# Designing a nanobody against a DUF3293 domain-containing protein

The target was a DUF3293 domain-containing protein from Nitrosomonadales, or possibly one domain of it.

Target sequence: MITSPLLESYESADYHVDASPSFILKIGIHSPELESIYKTSHKHTAAFITAFNPCSQELSNQENKDRNHKLENLIESLHVDYIHGEGKCGHEDWDGEESFLIFGISEKKASEIGKEFKQNAIVWCDKDAIPQLLLLK

Starting nanobody, numbered sequentially rather than by an antibody scheme: EVQLVESGGGLVQPGGSLRLSCTASGMIGAYNIMGWYRQAPGNQRELAATITTTGPTEYADSVKGRFTISRDKNTVYLQMNSLKPEDTAVYYCHLEDFLNLAVDDEYWGQGTQVTVSS

This is the structural model for those sequences.
Amino acid sequence: MITSPLLESYESADYHVDASPSFILKIGIHSPELESIYKTSHKHTAAFITAFNPCSQELSNQENKDRNHKLENLIESLHVDYIHGEGKCGHEDWDGEESFLIFGISEKKASEIGKEFKQNAIVWCDKDAIPQLLLLK
Amino acid sequence: EVQLVESGGGLVQPGGSLRLSCTASGMIGAYNIMGWYRQAPGNQRELAATITTTGPTEYADSVKGRFTISRDKNTVYLQMNSLKPEDTAVYYCHLEDFLNLAVDDEYWGQGTQVTVSS
Repeated sequence: MITSPLLESYESADYHVDASPSFILKIGIHSPELESIYKTSHKHTAAFITAFNPCSQELSNQENKDRNHKLENLIESLHVDYIHGEGKCGHEDWDGEESFLIFGISEKKASEIGKEFKQNAIVWCDKDAIPQLLLLK
Repeated sequence: EVQLVESGGGLVQPGGSLRLSCTASGMIGAYNIMGWYRQAPGNQRELAATITTTGPTEYADSVKGRFTISRDKNTVYLQMNSLKPEDTAVYYCHLEDFLNLAVDDEYWGQGTQVTVSS
């Protein structure tokens, strides 16, 4: 069950995308940078997903890196374009969650990947390039 | 084309066990989700258990601790222990394929009847 404070944390977070140049996705705010990538890549959807801290339970740094390695291997096995990223809370703590922005994936399939890695939510971007939070629980 | 062939249903007494199996054939992506859904008379089809190609599983609360899902490549098994009358249902094998990420590729088996009755 996702609590209201946790939901607010997800909605206020910065979703950093390690493109060249880098940019930030924000829930509910149009991303001109993402829209530009859609046009040049001919993709129309994107999902921002991490394997860090399953069910919002804090794990060790090594455990989280091991989980993200498995997620990256999964993404690579699907032969899709993706960009590295990092989700960060606006809190003074800077323990961000290493993440992946995956292109050309349906909302349902992105949600299933998030569920496999026990995530409470993912960030979904449809063709309008306005990120939205998808609750998985 | 993708085909799902199920087996293992039947009649069993309360407390008994059954093992279902399902083999998927055809052009199937390297990553997919297979599982079992069930539908009792008068109810909607509901999840029983799923397992992904990489191993993670999901279970309905009603079957946790009694059912175990496992897989070997494109064959999935459901070991059902401590069966109760409320487990009586048609059990359907399900595959969600990830061969084309932009579309939803789902396949269903024909169903196998499981009846738990004294």

All structures and binding outcomes described here were computed, not measured.

## The binder's CDR1 and CDR3 loops

The first variant carried Asp104Gln in the binder's CDR3, and its predicted binding was reduced relative to the starting nanobody. The mutation replaced a negative charge with a longer, neutral amide. Neither sequence could be placed reliably on the target, so contacts offered no explanation. The starting nanobody remained the parent sequence, the one on which the next variant was built.

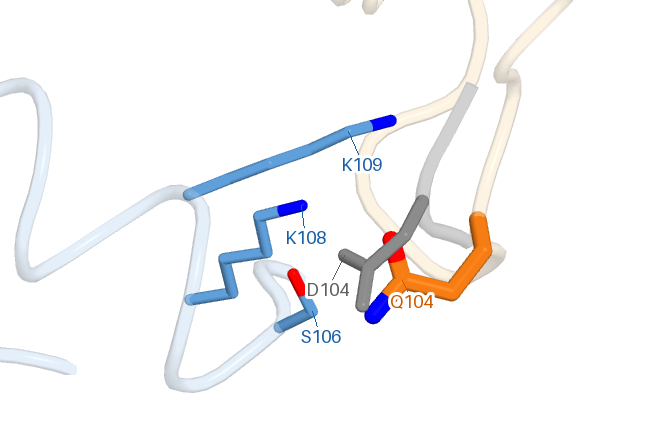
Asp104Gln, with the old side chain in gray, the new one in orange, and target residues Ser106, Lys108 and Lys109 in blue. Dashes in these pictures mark polar contacts in a single prediction; the text counts only contacts that most of the models share.

In CDR1, Tyr31Arg reduced predicted binding as well. An aromatic ring gave way to a flexible, positively charged side chain, and the binder's position on the target stayed uncertain.

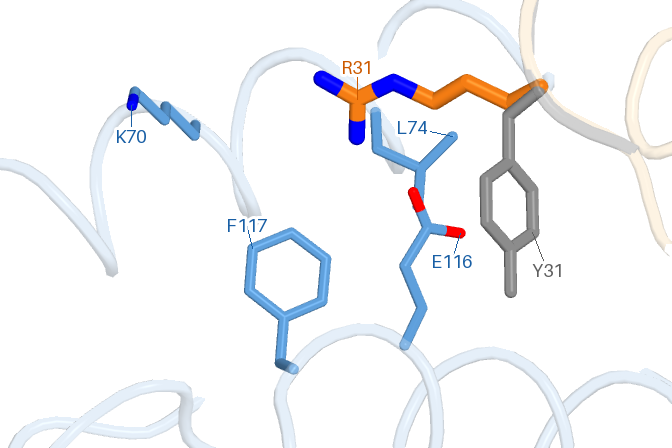
Tyr31Arg with target Lys70, Leu74, Glu116 and Phe117, the old binder superimposed on the new pose.

Tyr31Asn put a small amide at the same position, and predicted binding fell again. Both replacements removed the ring, which may mean that it was useful, but there was no trustworthy model of the complex to check this against.

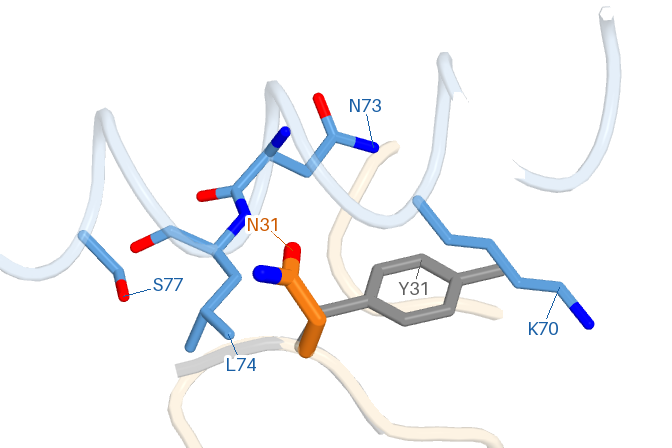
Tyr31Asn with target Lys70, Asn73, Leu74 and Ser77, the old binder superimposed on the new pose.

With Asp97Tyr in CDR3, predicted binding was reduced. A short acid became a bulky aromatic residue, but the binding geometry was too uncertain to show why that mattered.

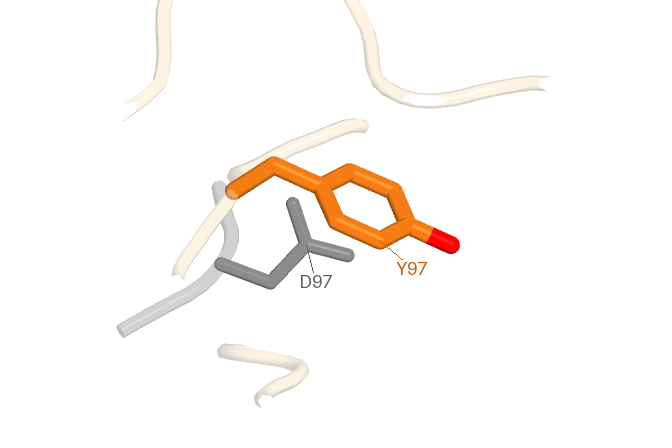
Asp97Tyr, with no target residue near enough to be drawn.

Asp104Ser also lowered predicted binding. Like glutamine, serine removed the charge at this position, hinting that the acid was preferred, although this variant gave no dependable contacts either.

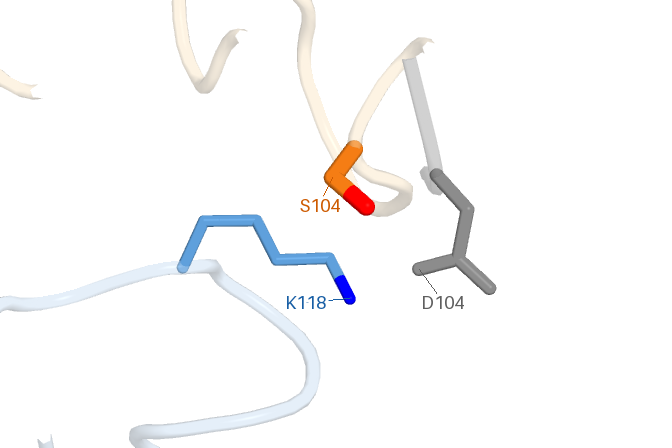
Asp104Ser with target Lys118, the old binder superimposed on the new pose.

The CDR1 mutation Ile33Phe led to reduced predicted binding. The larger hydrophobic side chain did not settle the binder's placement, and the cause remained unclear. None of the mutations up to this point was kept.

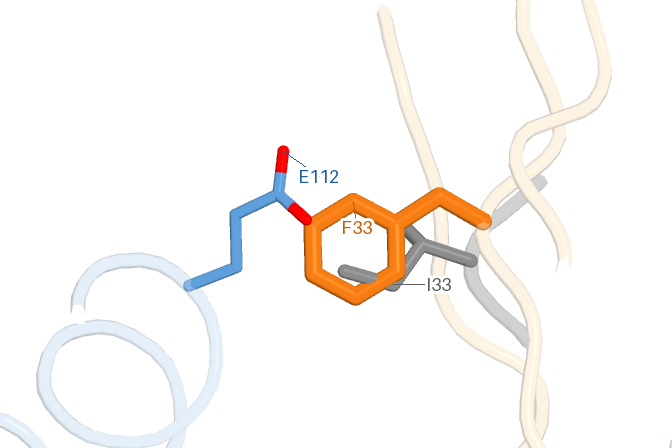
Ile33Phe with target Glu112.

## CDR2, CDR3 and the target's helices

Thr54Tyr, in CDR2, improved predicted binding. Unlike its parent, this variant had a well-defined modelled position on the target, with Tyr54 resting against target Leu74, Glu116 and Phe117. Leucine and phenylalanine offer nonpolar surface, which a broad ring could probably reach and cover better than a short threonine. This variant became the parent sequence.

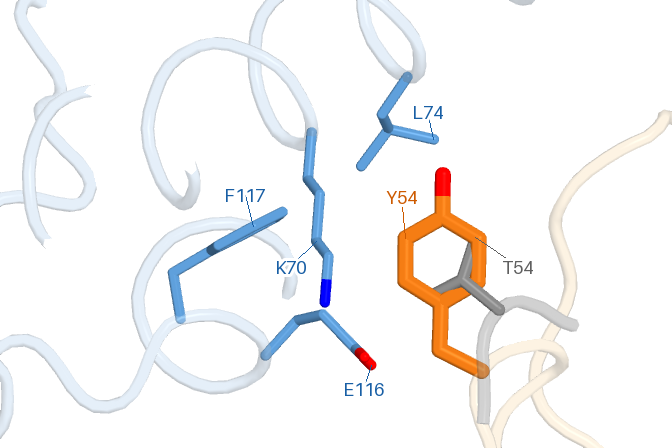
Thr54Tyr with target Lys70, Leu74, Glu116 and Phe117.

Predicted binding was greatly reduced by Phe98Leu in CDR3. In the parent sequence, Phe98 lay against target Lys109 and Glu112, whereas with leucine the binder could no longer be placed with confidence. Lysine and glutamate have hydrocarbon stems beneath their charged tips, and a flat ring may have covered these in a way that a smaller, branched side chain could not. Phe98 was retained.

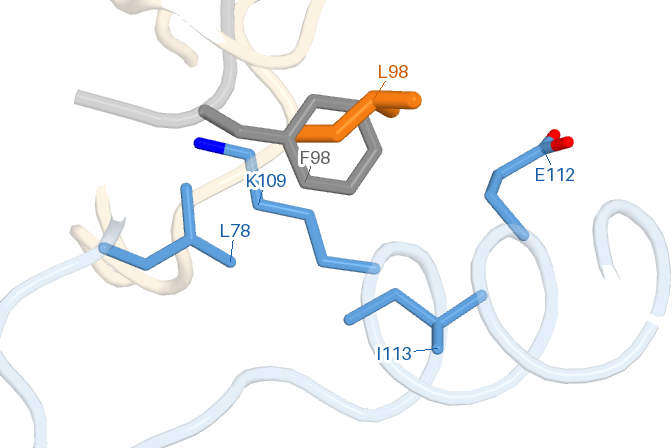
Phe98Leu with target Leu78, Lys109, Glu112 and Ile113, the variant superimposed on the earlier design's pose.

Nearby, Glu96Asp left predicted binding essentially unchanged. Either acid formed a salt bridge with target Lys108, and either sat close to the like charge of target Glu112. Shortening the side chain apparently preserved the balance of attraction and repulsion. The parent sequence kept Glu96.

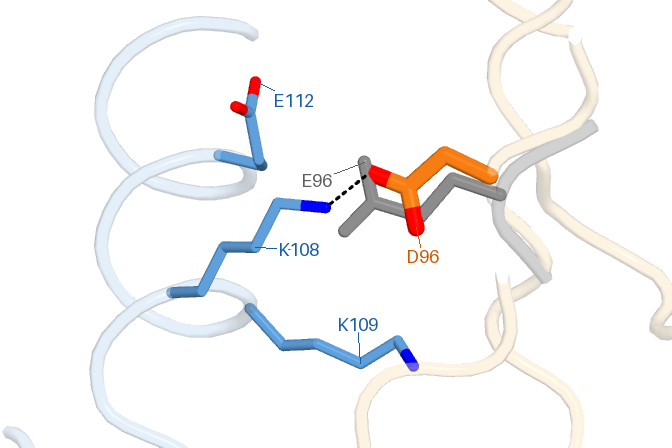
Glu96Asp with target Lys108, Lys109 and Glu112.

## CDR2 and the surface around target Glu116

The next variant introduced Thr52Tyr, and predicted binding was greatly improved. Thr52 had touched target Glu116 and formed a hydrogen bond with it. Tyrosine gave up that bond but spread across target Glu112, Lys115 and Glu116, while the backbone of binder Thr53 and Tyr54 gained hydrogen bonds to Glu116.

The ring probably both covered more of the helix and seated the loop so that its backbone could meet the carboxylate. A mutation can thus alter its neighbors' contacts as well as its own. Tyr52 joined Tyr54 in the parent sequence.

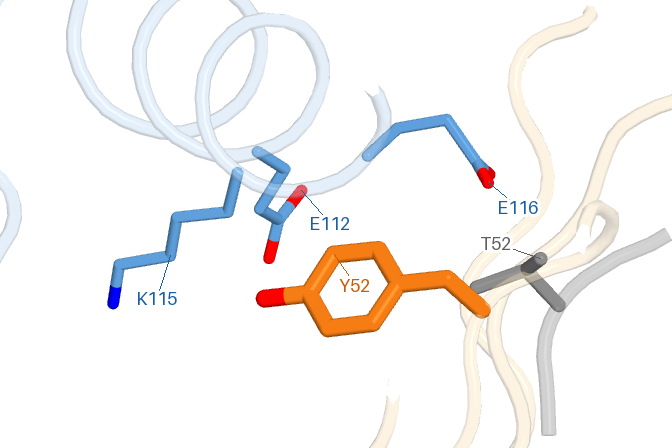
Thr52Tyr with target Glu112, Lys115 and Glu116.

Pro56His, further along CDR2, improved predicted binding. Proline had leaned on target Glu116 and Lys118. Histidine lay against target Lys115 and Glu116, hydrogen-bonded to Lys118, and made a backbone hydrogen bond to Glu116. Elsewhere, the backbone of binder Gly55 gained a hydrogen bond to target Glu116, that of binder Leu101 gained one to target Ser106, and binder Asp104 formed a salt bridge with target Lys108.

Proline has no backbone NH to donate, so some of the benefit may have come simply from removing it. No other residue was tried here to separate that effect from the histidine side chain's. The mutation was carried forward with Tyr52 and Tyr54.

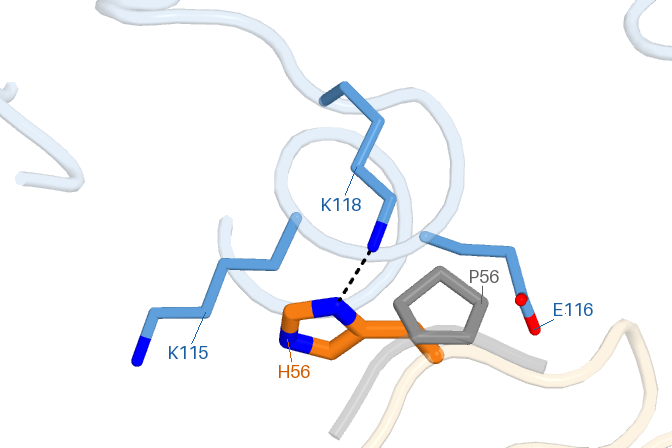
Pro56His with target Lys115, Glu116 and Lys118.

## Aromatic side chains facing the helices

Phe98Ser sharply reduced predicted binding. In the current parent sequence, the ring covered target Lys109, Glu112 and Ile113, while serine only grazed target Leu78 and Lys109. Binder Leu101 also lost its backbone hydrogen bonding to target Ser106, and binder Glu96 exchanged its packing against Lys109 for a salt bridge.

Taken with the leucine variant, this suggested that position 98 needed a large, flat side chain, perhaps also to brace the rest of CDR3. The mutation was discarded.

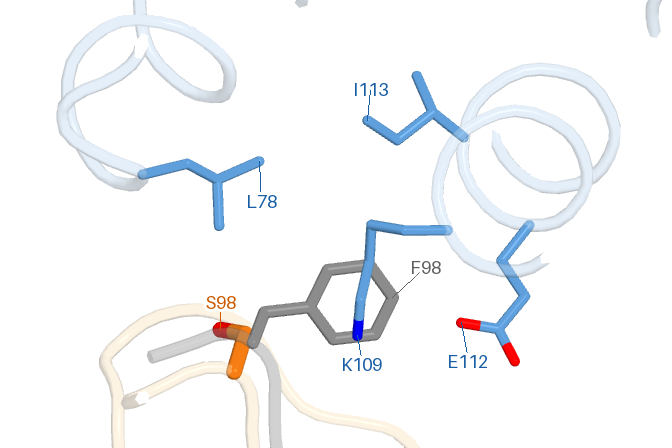
Phe98Ser with target Leu78, Lys109, Glu112 and Ile113.

Tyr54Thr restored the starting residue, and predicted binding dropped steeply. Tyrosine had contacted target Lys70, Leu74, Glu116 and Phe117. Threonine reached only Glu116, although it kept the backbone hydrogen bond to that residue and added further hydrogen bonding. Meanwhile, binder Tyr31 and the backbone of Gly55 and His56 lost their hydrogen bonds to Glu116.

New contacts from binder Glu58, Glu96 and Phe98 evidently did not compensate. The ring seemed to provide both nonpolar contact and support for the surrounding polar network, even with Tyr52 and His56 present. Tyr54 stayed.

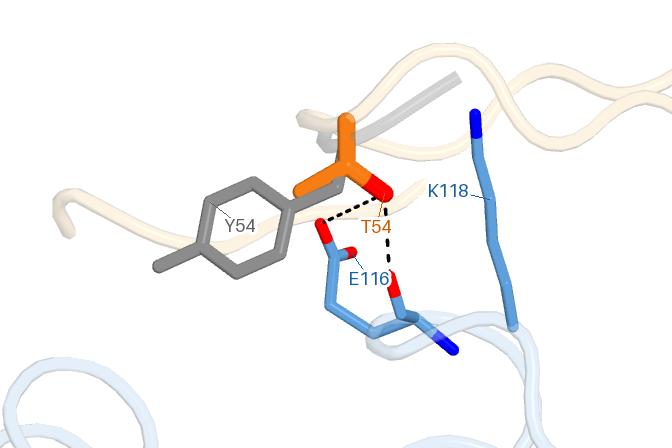
Tyr54Thr with target Glu116 and Lys118, the old binder superimposed on the new pose.

## CDR3 beside target Lys108

With Glu96Tyr, predicted binding was reduced. Glutamate had formed a salt bridge with target Lys108 and rested on Lys109. Tyrosine touched both lysines but could not form a salt bridge. The bridges from binder Asp104 to target Lys108 and from binder Glu58 to target Lys115 also disappeared, as did the contact of binder Phe98 with target Glu112.

These losses probably outweighed the new hydrogen bonds made by binder Tyr52 and His56, and any relief of repulsion from Glu112. The variant was set aside.

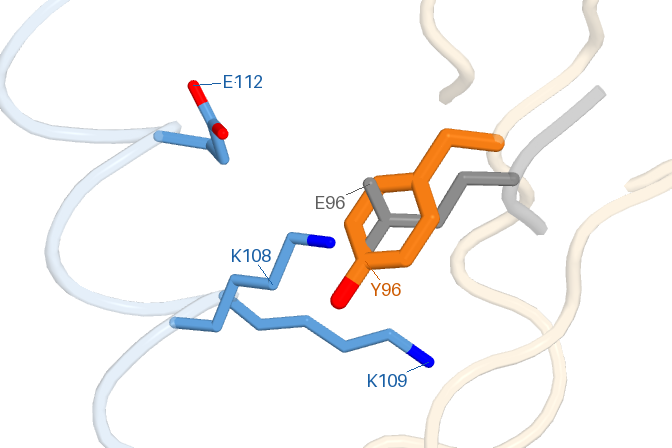
Glu96Tyr with target Lys108, Lys109 and Glu112.

Glu96Gln, which removed the charge while keeping nearly the same shape, also reduced predicted binding. Glutamine made only marginal contact with target Lys108, Lys109 and Glu112. Binder Tyr52 gained a hydrogen bond to Glu112, but binder Asp104 again lost its salt bridge to Lys108. Since aspartate had been tolerated and both neutral residues were not, negative charge appeared to matter more here than exact size. Glu96 was kept.

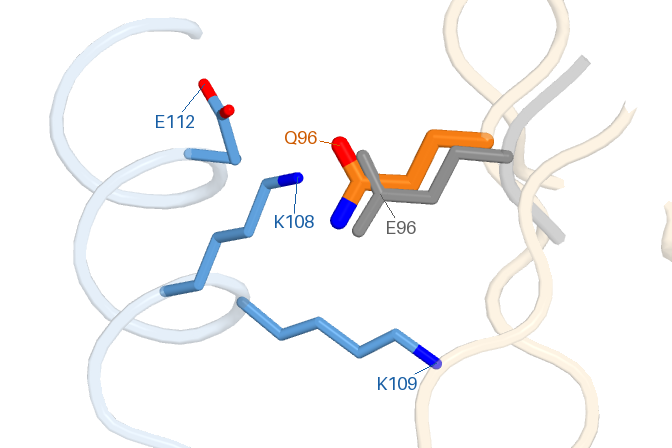
Glu96Gln with target Lys108, Lys109 and Glu112.

Predicted binding was about the same after the binder mutation Glu106Asp. The shorter acid still formed a salt bridge with target Lys108, plausibly because a flexible lysine can adjust to its partner's length. The parent sequence was left as it was.

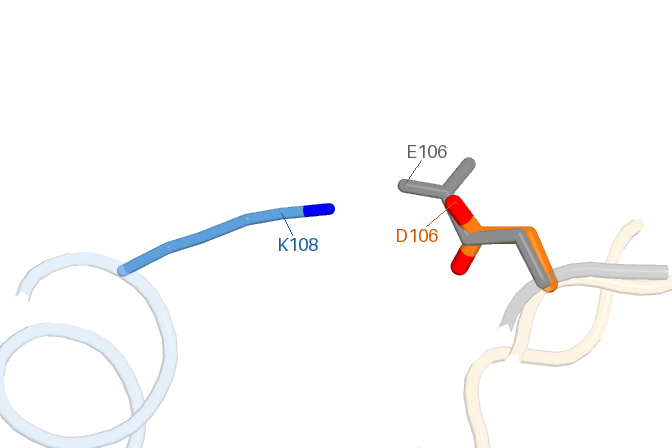
Glu106Asp with target Lys108.

## CDR2 beside target Glu112 and Lys115

Tyr52Ser brought a large reduction in predicted binding. Serine hydrogen-bonded to target Glu116 but lacked the ring's broad contact with target Glu112, Lys115 and Glu116. The backbone of binder Tyr54, Gly55 and His56 lost its hydrogen bonds to Glu116, and binder Glu58 came near the like charge of Glu112. New contacts from binder Glu96 and Asp104 did not appear to offset this.

Serine and threonine each bonded directly to Glu116, yet each fared far worse than tyrosine. This supported the inference that the ring helped to seat the whole loop, and Tyr52 was retained.

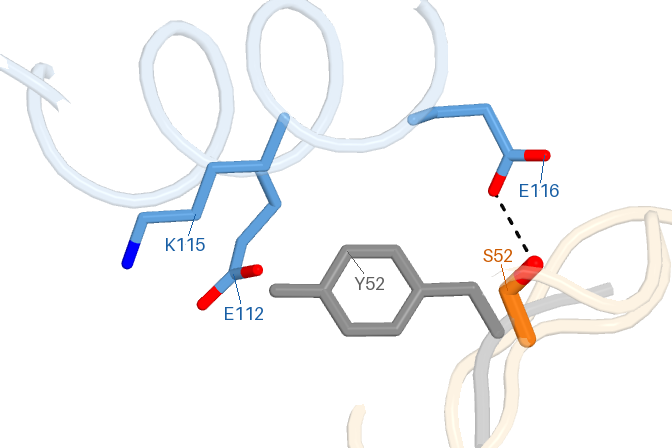
Tyr52Ser with target Glu112, Lys115 and Glu116.

## The whole interface

The best design combined Thr52Tyr, Thr54Tyr and Pro56His, all in CDR2. Its predicted binding was greatly improved over the starting nanobody, and its interface was modelled with confidence.

Final sequence: EVQLVESGGGLVQPGGSLRLSCTASGMIGAYNIMGWYRQAPGNQRELAATIYTYGHTEYADSVKGRFTISRDKNTVYLQMNSLKPEDTAVYYCHLEDFLNLAVDDEYWGQGTQVTVSS

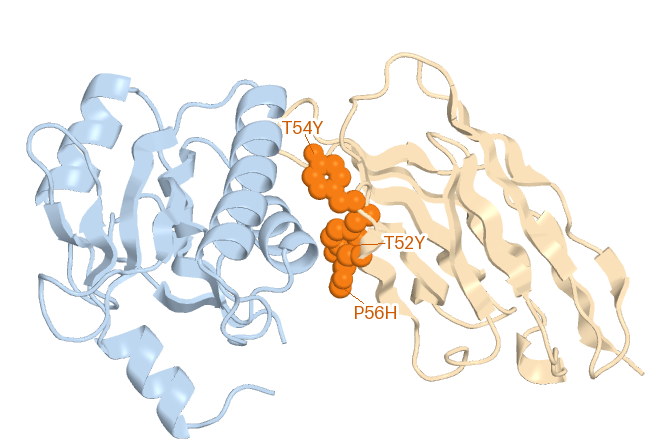
The final complex, with the target in pale blue, the binder in pale orange, and the side chains changed by Thr52Tyr, Thr54Tyr and Pro56His as orange spheres.

The predictions favored aromatic side chains laid across the target's helices: binder Tyr52 over target Glu112, Lys115 and Glu116, Tyr54 reaching target Leu74 and Phe117, and Phe98 over target Lys109, Glu112 and Ile113. They also favored histidine over proline at binder position 56, with the backbone of residues 54 to 56 joining binder Tyr31 in hydrogen bonding to target Glu116.

Around these rings, the modelled interface paired binder acids with target lysines: Glu96, Asp104 and Glu106 with Lys108, and Glu58 with Lys115. Either acid served at positions 96 and 106. Binder Leu101 added nonpolar contact with target Leu78, Val80 and Ile105, although neither it nor Glu58 was tested by mutation.

The changes to avoid, on these predictions, were small hydroxyl residues at binder positions 52 and 54, leucine or serine in place of the ring at 98, and loss of the negative charge at 96.